# Designing a minibinder against an aromatic ring-cleaving dioxygenase

The site on this Acetobacteraceae aromatic ring-cleaving dioxygenase posed a problem of mixed chemistry. A largely nonpolar helix lay beside arginine-bearing loops and histidine-rich strands, so a 90-residue binder had to cover greasy surface while satisfying charges and hydrogen bonds nearby. All structures and binding effects described here were computational predictions, not measurements.

Target sequence: MDSQTFTPRRIDEIASYHAHVYFCADTMPCALALRAALSARFAVRVGRVHTSAVGPHSASMFQVAFETSLFSLFVPWLMLNRNGLSILVHPNTLHPQQDHARDSLWMGTPLPLRTENLPQTQPHADEAGQPNTTPDPNITI

Starting binder: SSEAEARELLDKATTVFAQRVYEKAQELGAEELNDEALKEIMEEIQNQKDIIELLKENGLISVLDYYSFDELRKAFKEIFVSEDGEDDFL

Predicted structure:
Amino acid sequence: MDSQTFTPRRIDEIASYHAHVYFCADTMPCALALRAALSARFAVRVGRVHTSAVGPHSASMFQVAFETSLFSLFVPWLMLNRNGLSILVHPNTLHPQQDHARDSLWMGTPLPLRTENLPQTQPHADEAGQPNTTPDPNITI
Amino acid sequence: SSEAEARELLDKATTVFAQRVYEKAQELGAEELNDEALKEIMEEIQNQKDIIELLKENGLISVLDYYSFDELRKAFKEIFVSEDGEDDFL
């Protein structure tokens, strides 16, 4: 039996977020359309398209790294526009395994993750990095 | 506008290119696909003749009214190639 003591973790553990957009051969066009649409609307860092399983992921995907200030606009936009694709959203803290597992959010059907391939701890939480997109100011989000 | 048309054609061209890369990658099987194999696939299908055939097969030859082959190759590579030393999957 665990103790009943609860001390909430601090929100400042989160340095940034990642979203992972998953796809397969049949849904790759949908994933690429979503990649283009989000790149035109948000100042984020979009990763390359991975056609095989890498790291903890069991399917093809691409990553989007974004700052915490963007969460309240970008994540709901993904909810509306994922077009049936599964999306993992996770924080970046000093604890990569927890970030991908118990501290993550799934849109759509969750996929298996091999979180044991990740470090339990790391010396620095990942930052979002410099955006590699150029939002179009004439597009309404 | 002509800017919107050009962007739409580029998005479609990059999509069909990415699909061709994905198909060739699947022919190798997941266990044989690595970064070097992916680079070889991309180099194999980025020559001018293969790009023209890809565009013709998909009704996208008019993208060449707006973009050079070098501009298309750059857009194609940006889908699958990142800067050295950065993980973009964690």

Mutations refer to the binder. Each design was built on the template, the best sequence up to that point, and compared with it.

## The first helix

Y22V with E83D was predicted to make binding weaker. In helix 1, Y22 had rested against target F23, A25, M28 and T51 and hydrogen-bonded to S60, whereas the smaller valine reached only M28. Loop position 83 made no steady contact either way, so the missing ring was the likelier cause.

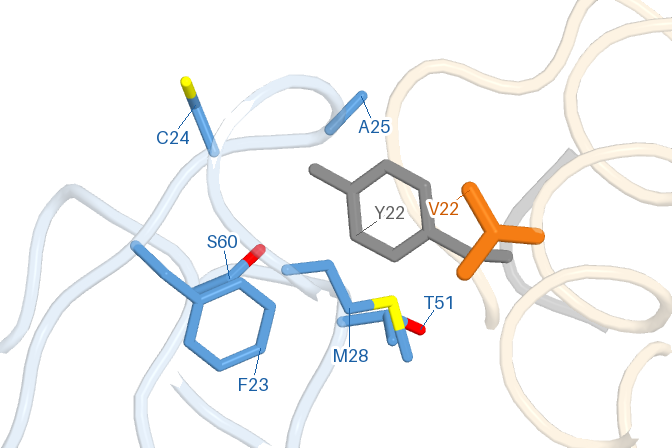
Y22V beside target F23, A25, M28, T51 and S60, with the old side chain gray, the new one orange and target residues blue. These views use one predicted model apiece and draw its polar contacts as dashes; a bond that most other predictions lack is treated as absent in the text.

With Y22F and V81R, the binder's modelled hold loosened. Phenylalanine kept target A25, M28 and T51 but lost F23 and, lacking a hydroxyl, the bond to S60. Loop position 81 only grazed target R48 before and after. Both designs suggested that the whole tyrosine mattered, although neither isolated it.

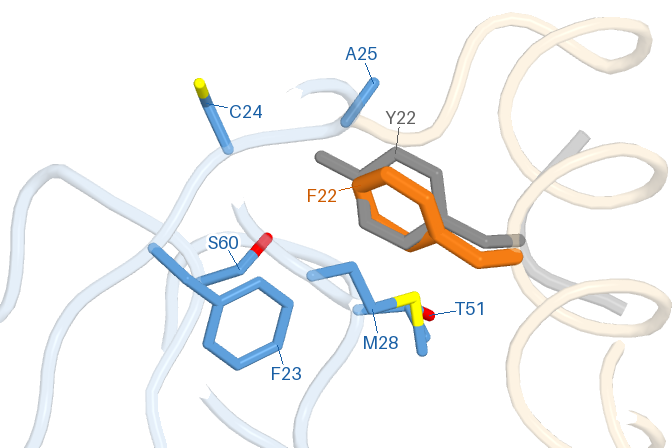
Y22F near target F23, A25, M28, T51 and S60.

## The loop along target V49

I79Q rendered the binder far less potent in the prediction. I79 had lain against target V49, and their backbones shared a hydrogen bond. With glutamine, no reliable pose emerged, perhaps because a flexible polar side chain suited this nonpolar contact poorly.

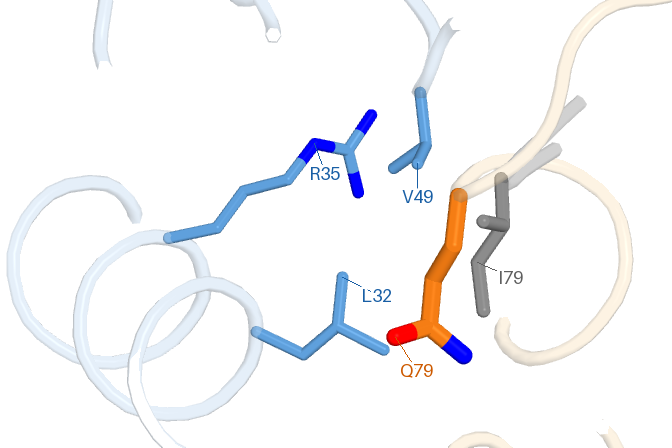
I79Q near target L32, R35 and V49.

The I79P variant was computed to perform better and became the template. Proline kept both interactions with target V49. Binder E78 and D84 gained salt bridges to target R35 and R45, and S82 met R48, although F80 left T51. Proline's ring restricts the backbone and may have set the loop in a shape that presented these neighbors well.

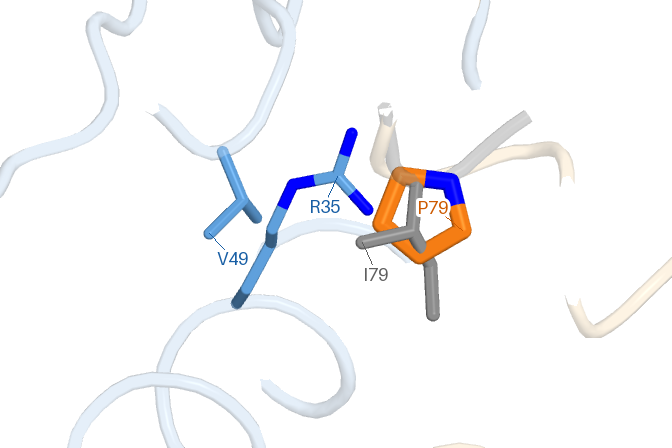
I79P beside target R35 and V49.

## The C-terminus and the nonpolar contacts

A18D with L90I was expected to make binding much weaker. In helix 1, A18 had brushed target M28 and L32, and aspartate pressed a charge against L32. At the C-terminus, isoleucine reached target L118 and kept backbone bonds to H18, H20 and Q63, but not H90. The pose shifted, and binder T15 left target P29 and L32. A charge on a greasy surface was a plausible cause.

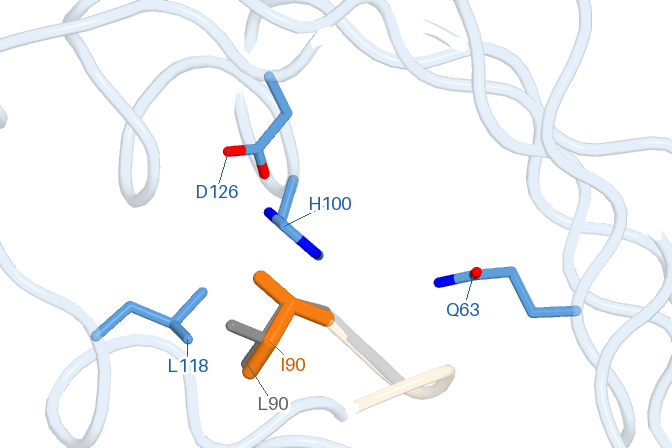
L90I among target Q63, H100, L118 and D126.

With F80Y and L90R, the predicted hold loosened sharply. Loop residue F80 had touched target V49, while the L90 backbone had bonded to Q63 and the strand histidines. Both mutations added polarity, but without a trustworthy pose neither could be singled out.

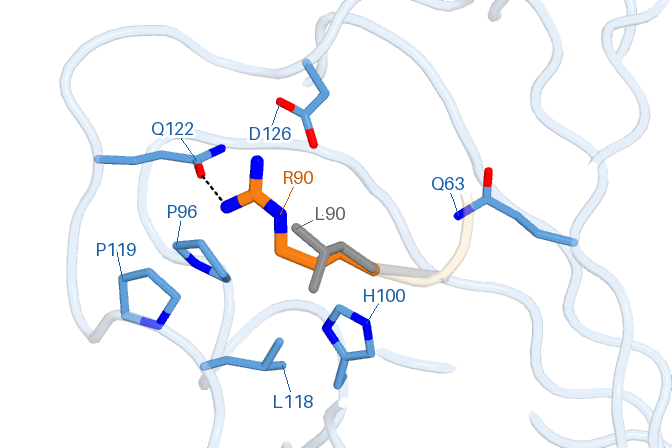
L90R near target Q63, H100, L118 and D126.

F80L with D84L left the binder far less potent in the model. L80 lost target V49 and merely skimmed R48, while uncharged L84 gave up the salt bridge to R45. A new backbone bond from binder E32 to target S52 apparently could not compensate.

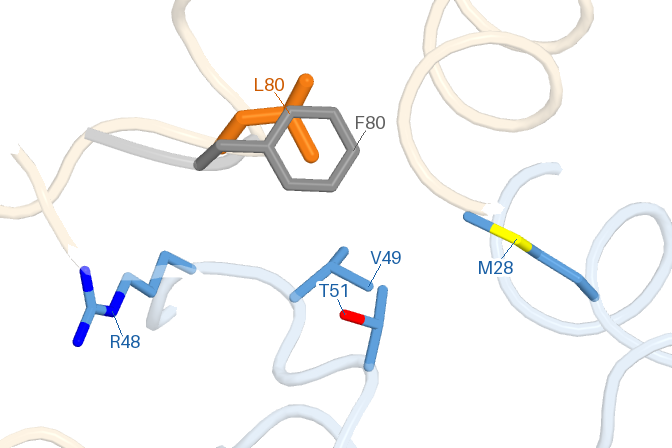
F80L near target M28, R48, V49 and T51.

The D11L, L90Y variant was predicted to perform better, and both mutations were carried forward. In helix 1, D11 had only grazed target A36, whereas leucine settled against A33. Y90 kept backbone bonds to target H18 and Q63, lost those to H20 and H90, and added contact with P56 and L118. Either mutation could have helped by covering nonpolar surface.

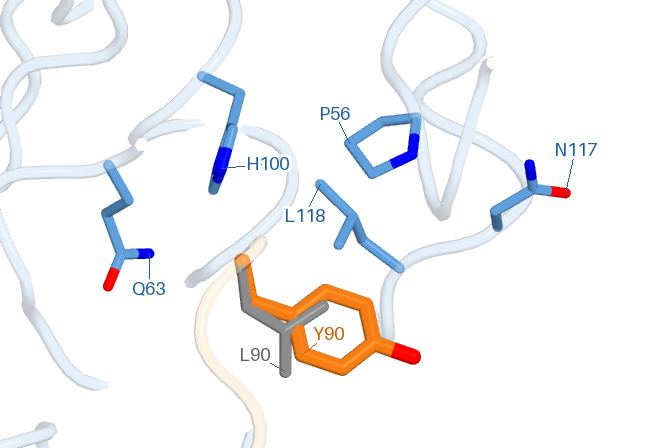
L90Y among target P56, Q63, H100 and L118.

## The acids facing the target's arginines

E78D with D88E was computed to make binding much weaker. E78, in helix 5, had paired with target R35. Loop residue D88 had nestled against target G47 and R48, salt-bridging to R48 and hydrogen-bonding to its backbone and to H50. Although both charges were preserved, the complex could not be modelled with confidence.

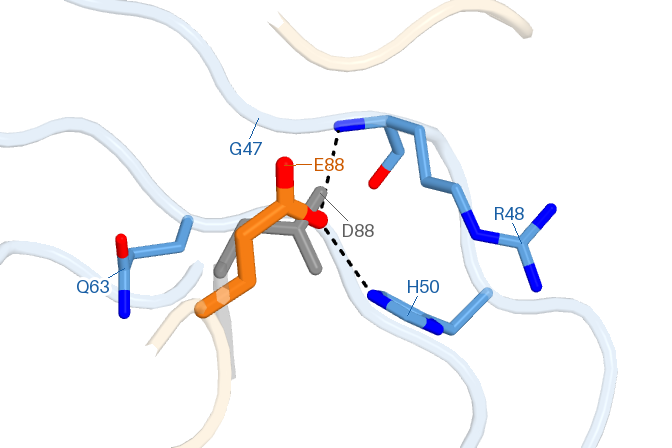
D88E near target G47, R48, H50 and Q63.

With E78D alone, the predicted hold also loosened greatly. Aspartate, one methylene shorter, apparently could not reach target R35, and binder S82 and Y90 lost target R48 and P56. This mutation might have accounted for the preceding result, leaving the effect of D88E unknown.

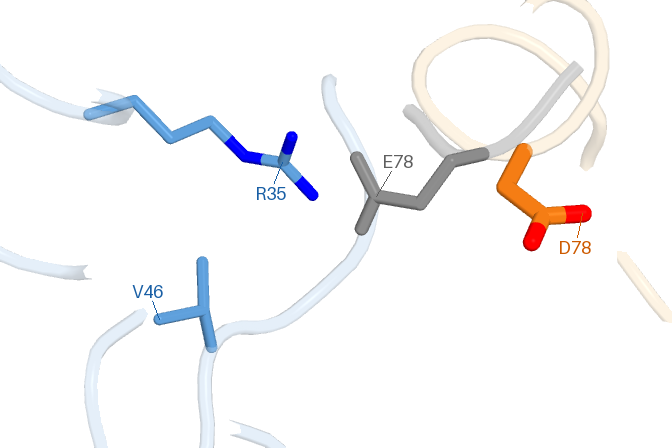
E78D near target R35 and V46.

D88Y rendered the binder less potent by prediction. Tyrosine gave up the aspartate's network with target G47, R48 and H50, making only glancing contact with H50 and Q63. Binder F89 also lost target H50. A bulky neutral ring seemed a poor substitute for a compact carboxylate.

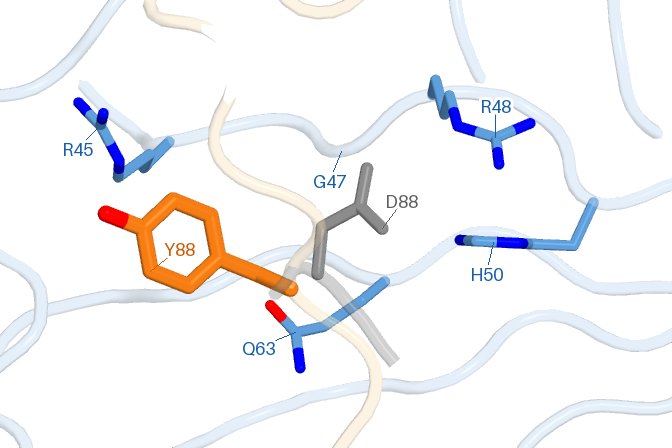
D88Y near target R45, G47, R48, H50 and Q63.

## The first helix and the loop along target V49

The A18F, P79Q variant performed far worse than the template in the calculation, with no credible pose. Phenylalanine added bulk where alanine had sat close to target M28 and L32, and glutamine replaced the proline against V49. Glutamine at 79 had already abolished the pose on its own, so little could be learned about A18F.

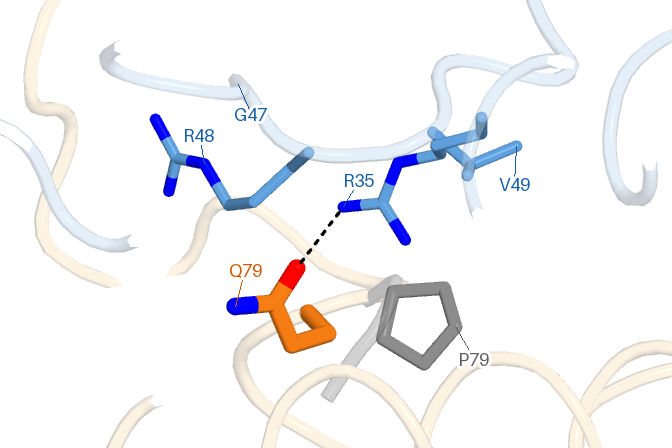
P79Q near target R35, G47, R48 and V49.

P79V with F89Y was predicted to make binding much weaker. Valine kept both interactions with target V49. In the tail, Y89, like F89, lay against target H50, V54 and G55 with a backbone bond to H57. However, binder E78 lost its bridge to target R35, possibly because the adjacent backbone was less constrained without proline.

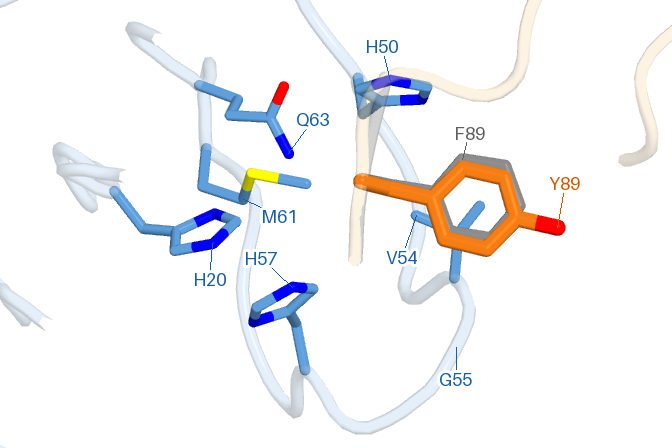
F89Y among target H50, V54, G55 and H57.

With R7L and Q26Y, both in helix 1, the computed hold loosened markedly. R7 had been in faint contact with target D136 and I139, and Q26 had hydrogen-bonded to the T51 backbone. Neither replacement made steady contact. The lost polar interactions may have contributed, though they hardly explained so large a drop.

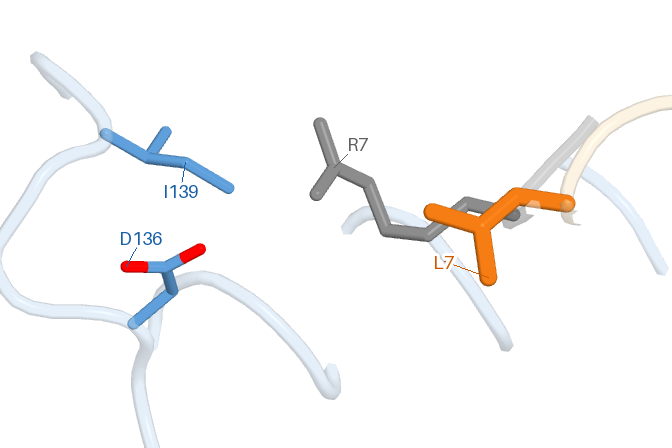
R7L near target D136 and I139.

P79E with V81Y left the binder far less potent in the prediction. No dependable pose remained in which to examine the tyrosine, which replaced a valine on the fringe of target R48. Glutamate in the position facing target V49 echoed the glutamine results, again suggesting a need for a nonpolar residue.

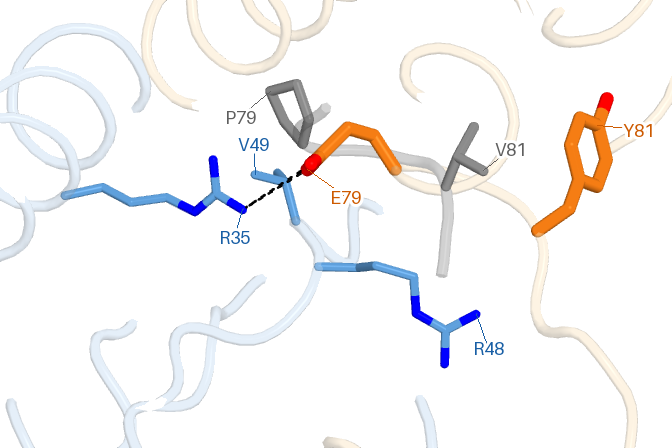
P79E and V81Y near target R35, R48 and V49.

## The surroundings of target R48

The D84E, D88H variant was modelled as performing worse than the template. E84 lost the bridge to target R45, although binder E83 took it over. H88 abandoned target G47, R48 and H50 and only brushed Q63 and D126. As with D88Y, removing this carboxylate probably carried a cost.

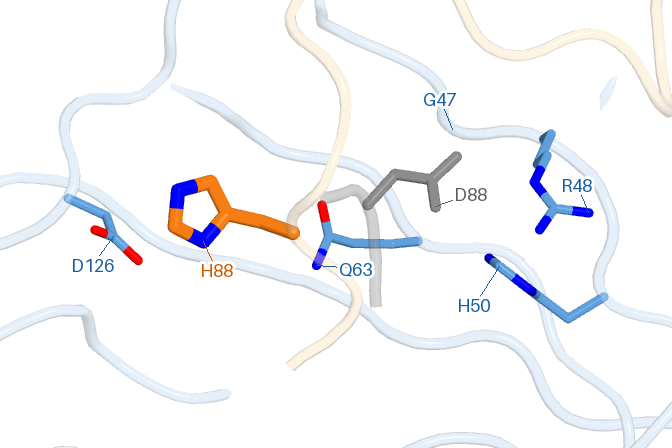
D88H near target G47, R48, H50, Q63 and D126.

D35E with F89Y was predicted to make binding stronger, and both were kept. In helix 2, binder D35 had begun with a salt bridge to target R48 but scarcely reached it in the current template. The longer glutamate restored that bridge, while Y89 repeated the contacts of F89. This pointed to D35E, though it was never tested alone.

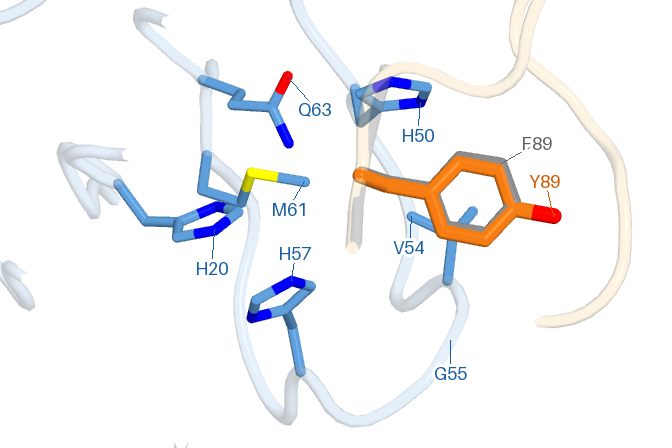
F89Y beside target H50, V54, G55 and H57.

## The complete interface

The best design overall carried D11L, D35E, I79P, F89Y and L90Y. It was predicted to bind far better than the starting binder, with a confidently modelled interface.

Final binder: SSEAEARELLLKATTVFAQRVYEKAQELGAEELNEEALKEIMEEIQNQKDIIELLKENGLISVLDYYSFDELRKAFKEPFVSEDGEDDYY

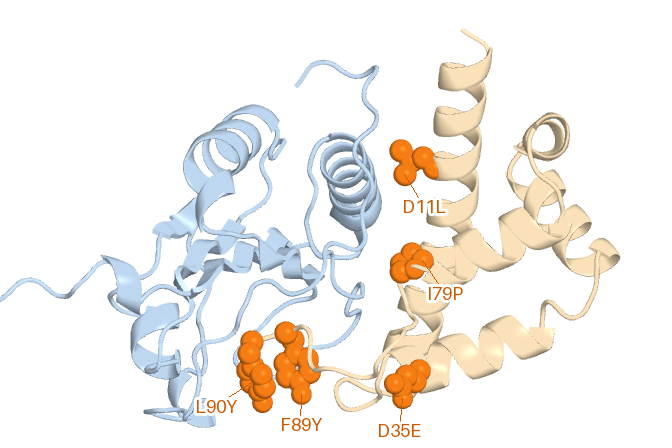
The final complex, with the target pale blue, the binder pale orange and the side chains that differ from the start as orange spheres.

## What the target wants from a binder

The predictions favored acids of the appropriate reach at the target's arginines: binder E78 for R35, D84 for R45, and E35 and D88 for R48. Charge alone was not enough, since shortening the acid at 78 broke its bridge.

At target V49, they favored a nonpolar residue at binder position 79, best of all proline, with a backbone hydrogen bond and F80 alongside. Along helix 1, the preferred design used L11 and T15 to cover target P29, L32 and A33, Y22 to span F23, A25, M28 and T51, and Q26 to bond to the T51 backbone. In the tail, an aromatic ring at 89 covered target H50, V54 and G55, and Y90 reached L118, while their backbones bonded to H57, H18 and Q63.

The clearest changes to avoid were glutamine at 79, aspartate at 78 and tyrosine in place of D88. On weaker evidence from paired mutations, the predictions also disfavored a charge at 18 or 79, trimming Y22, and replacing F80 or D84.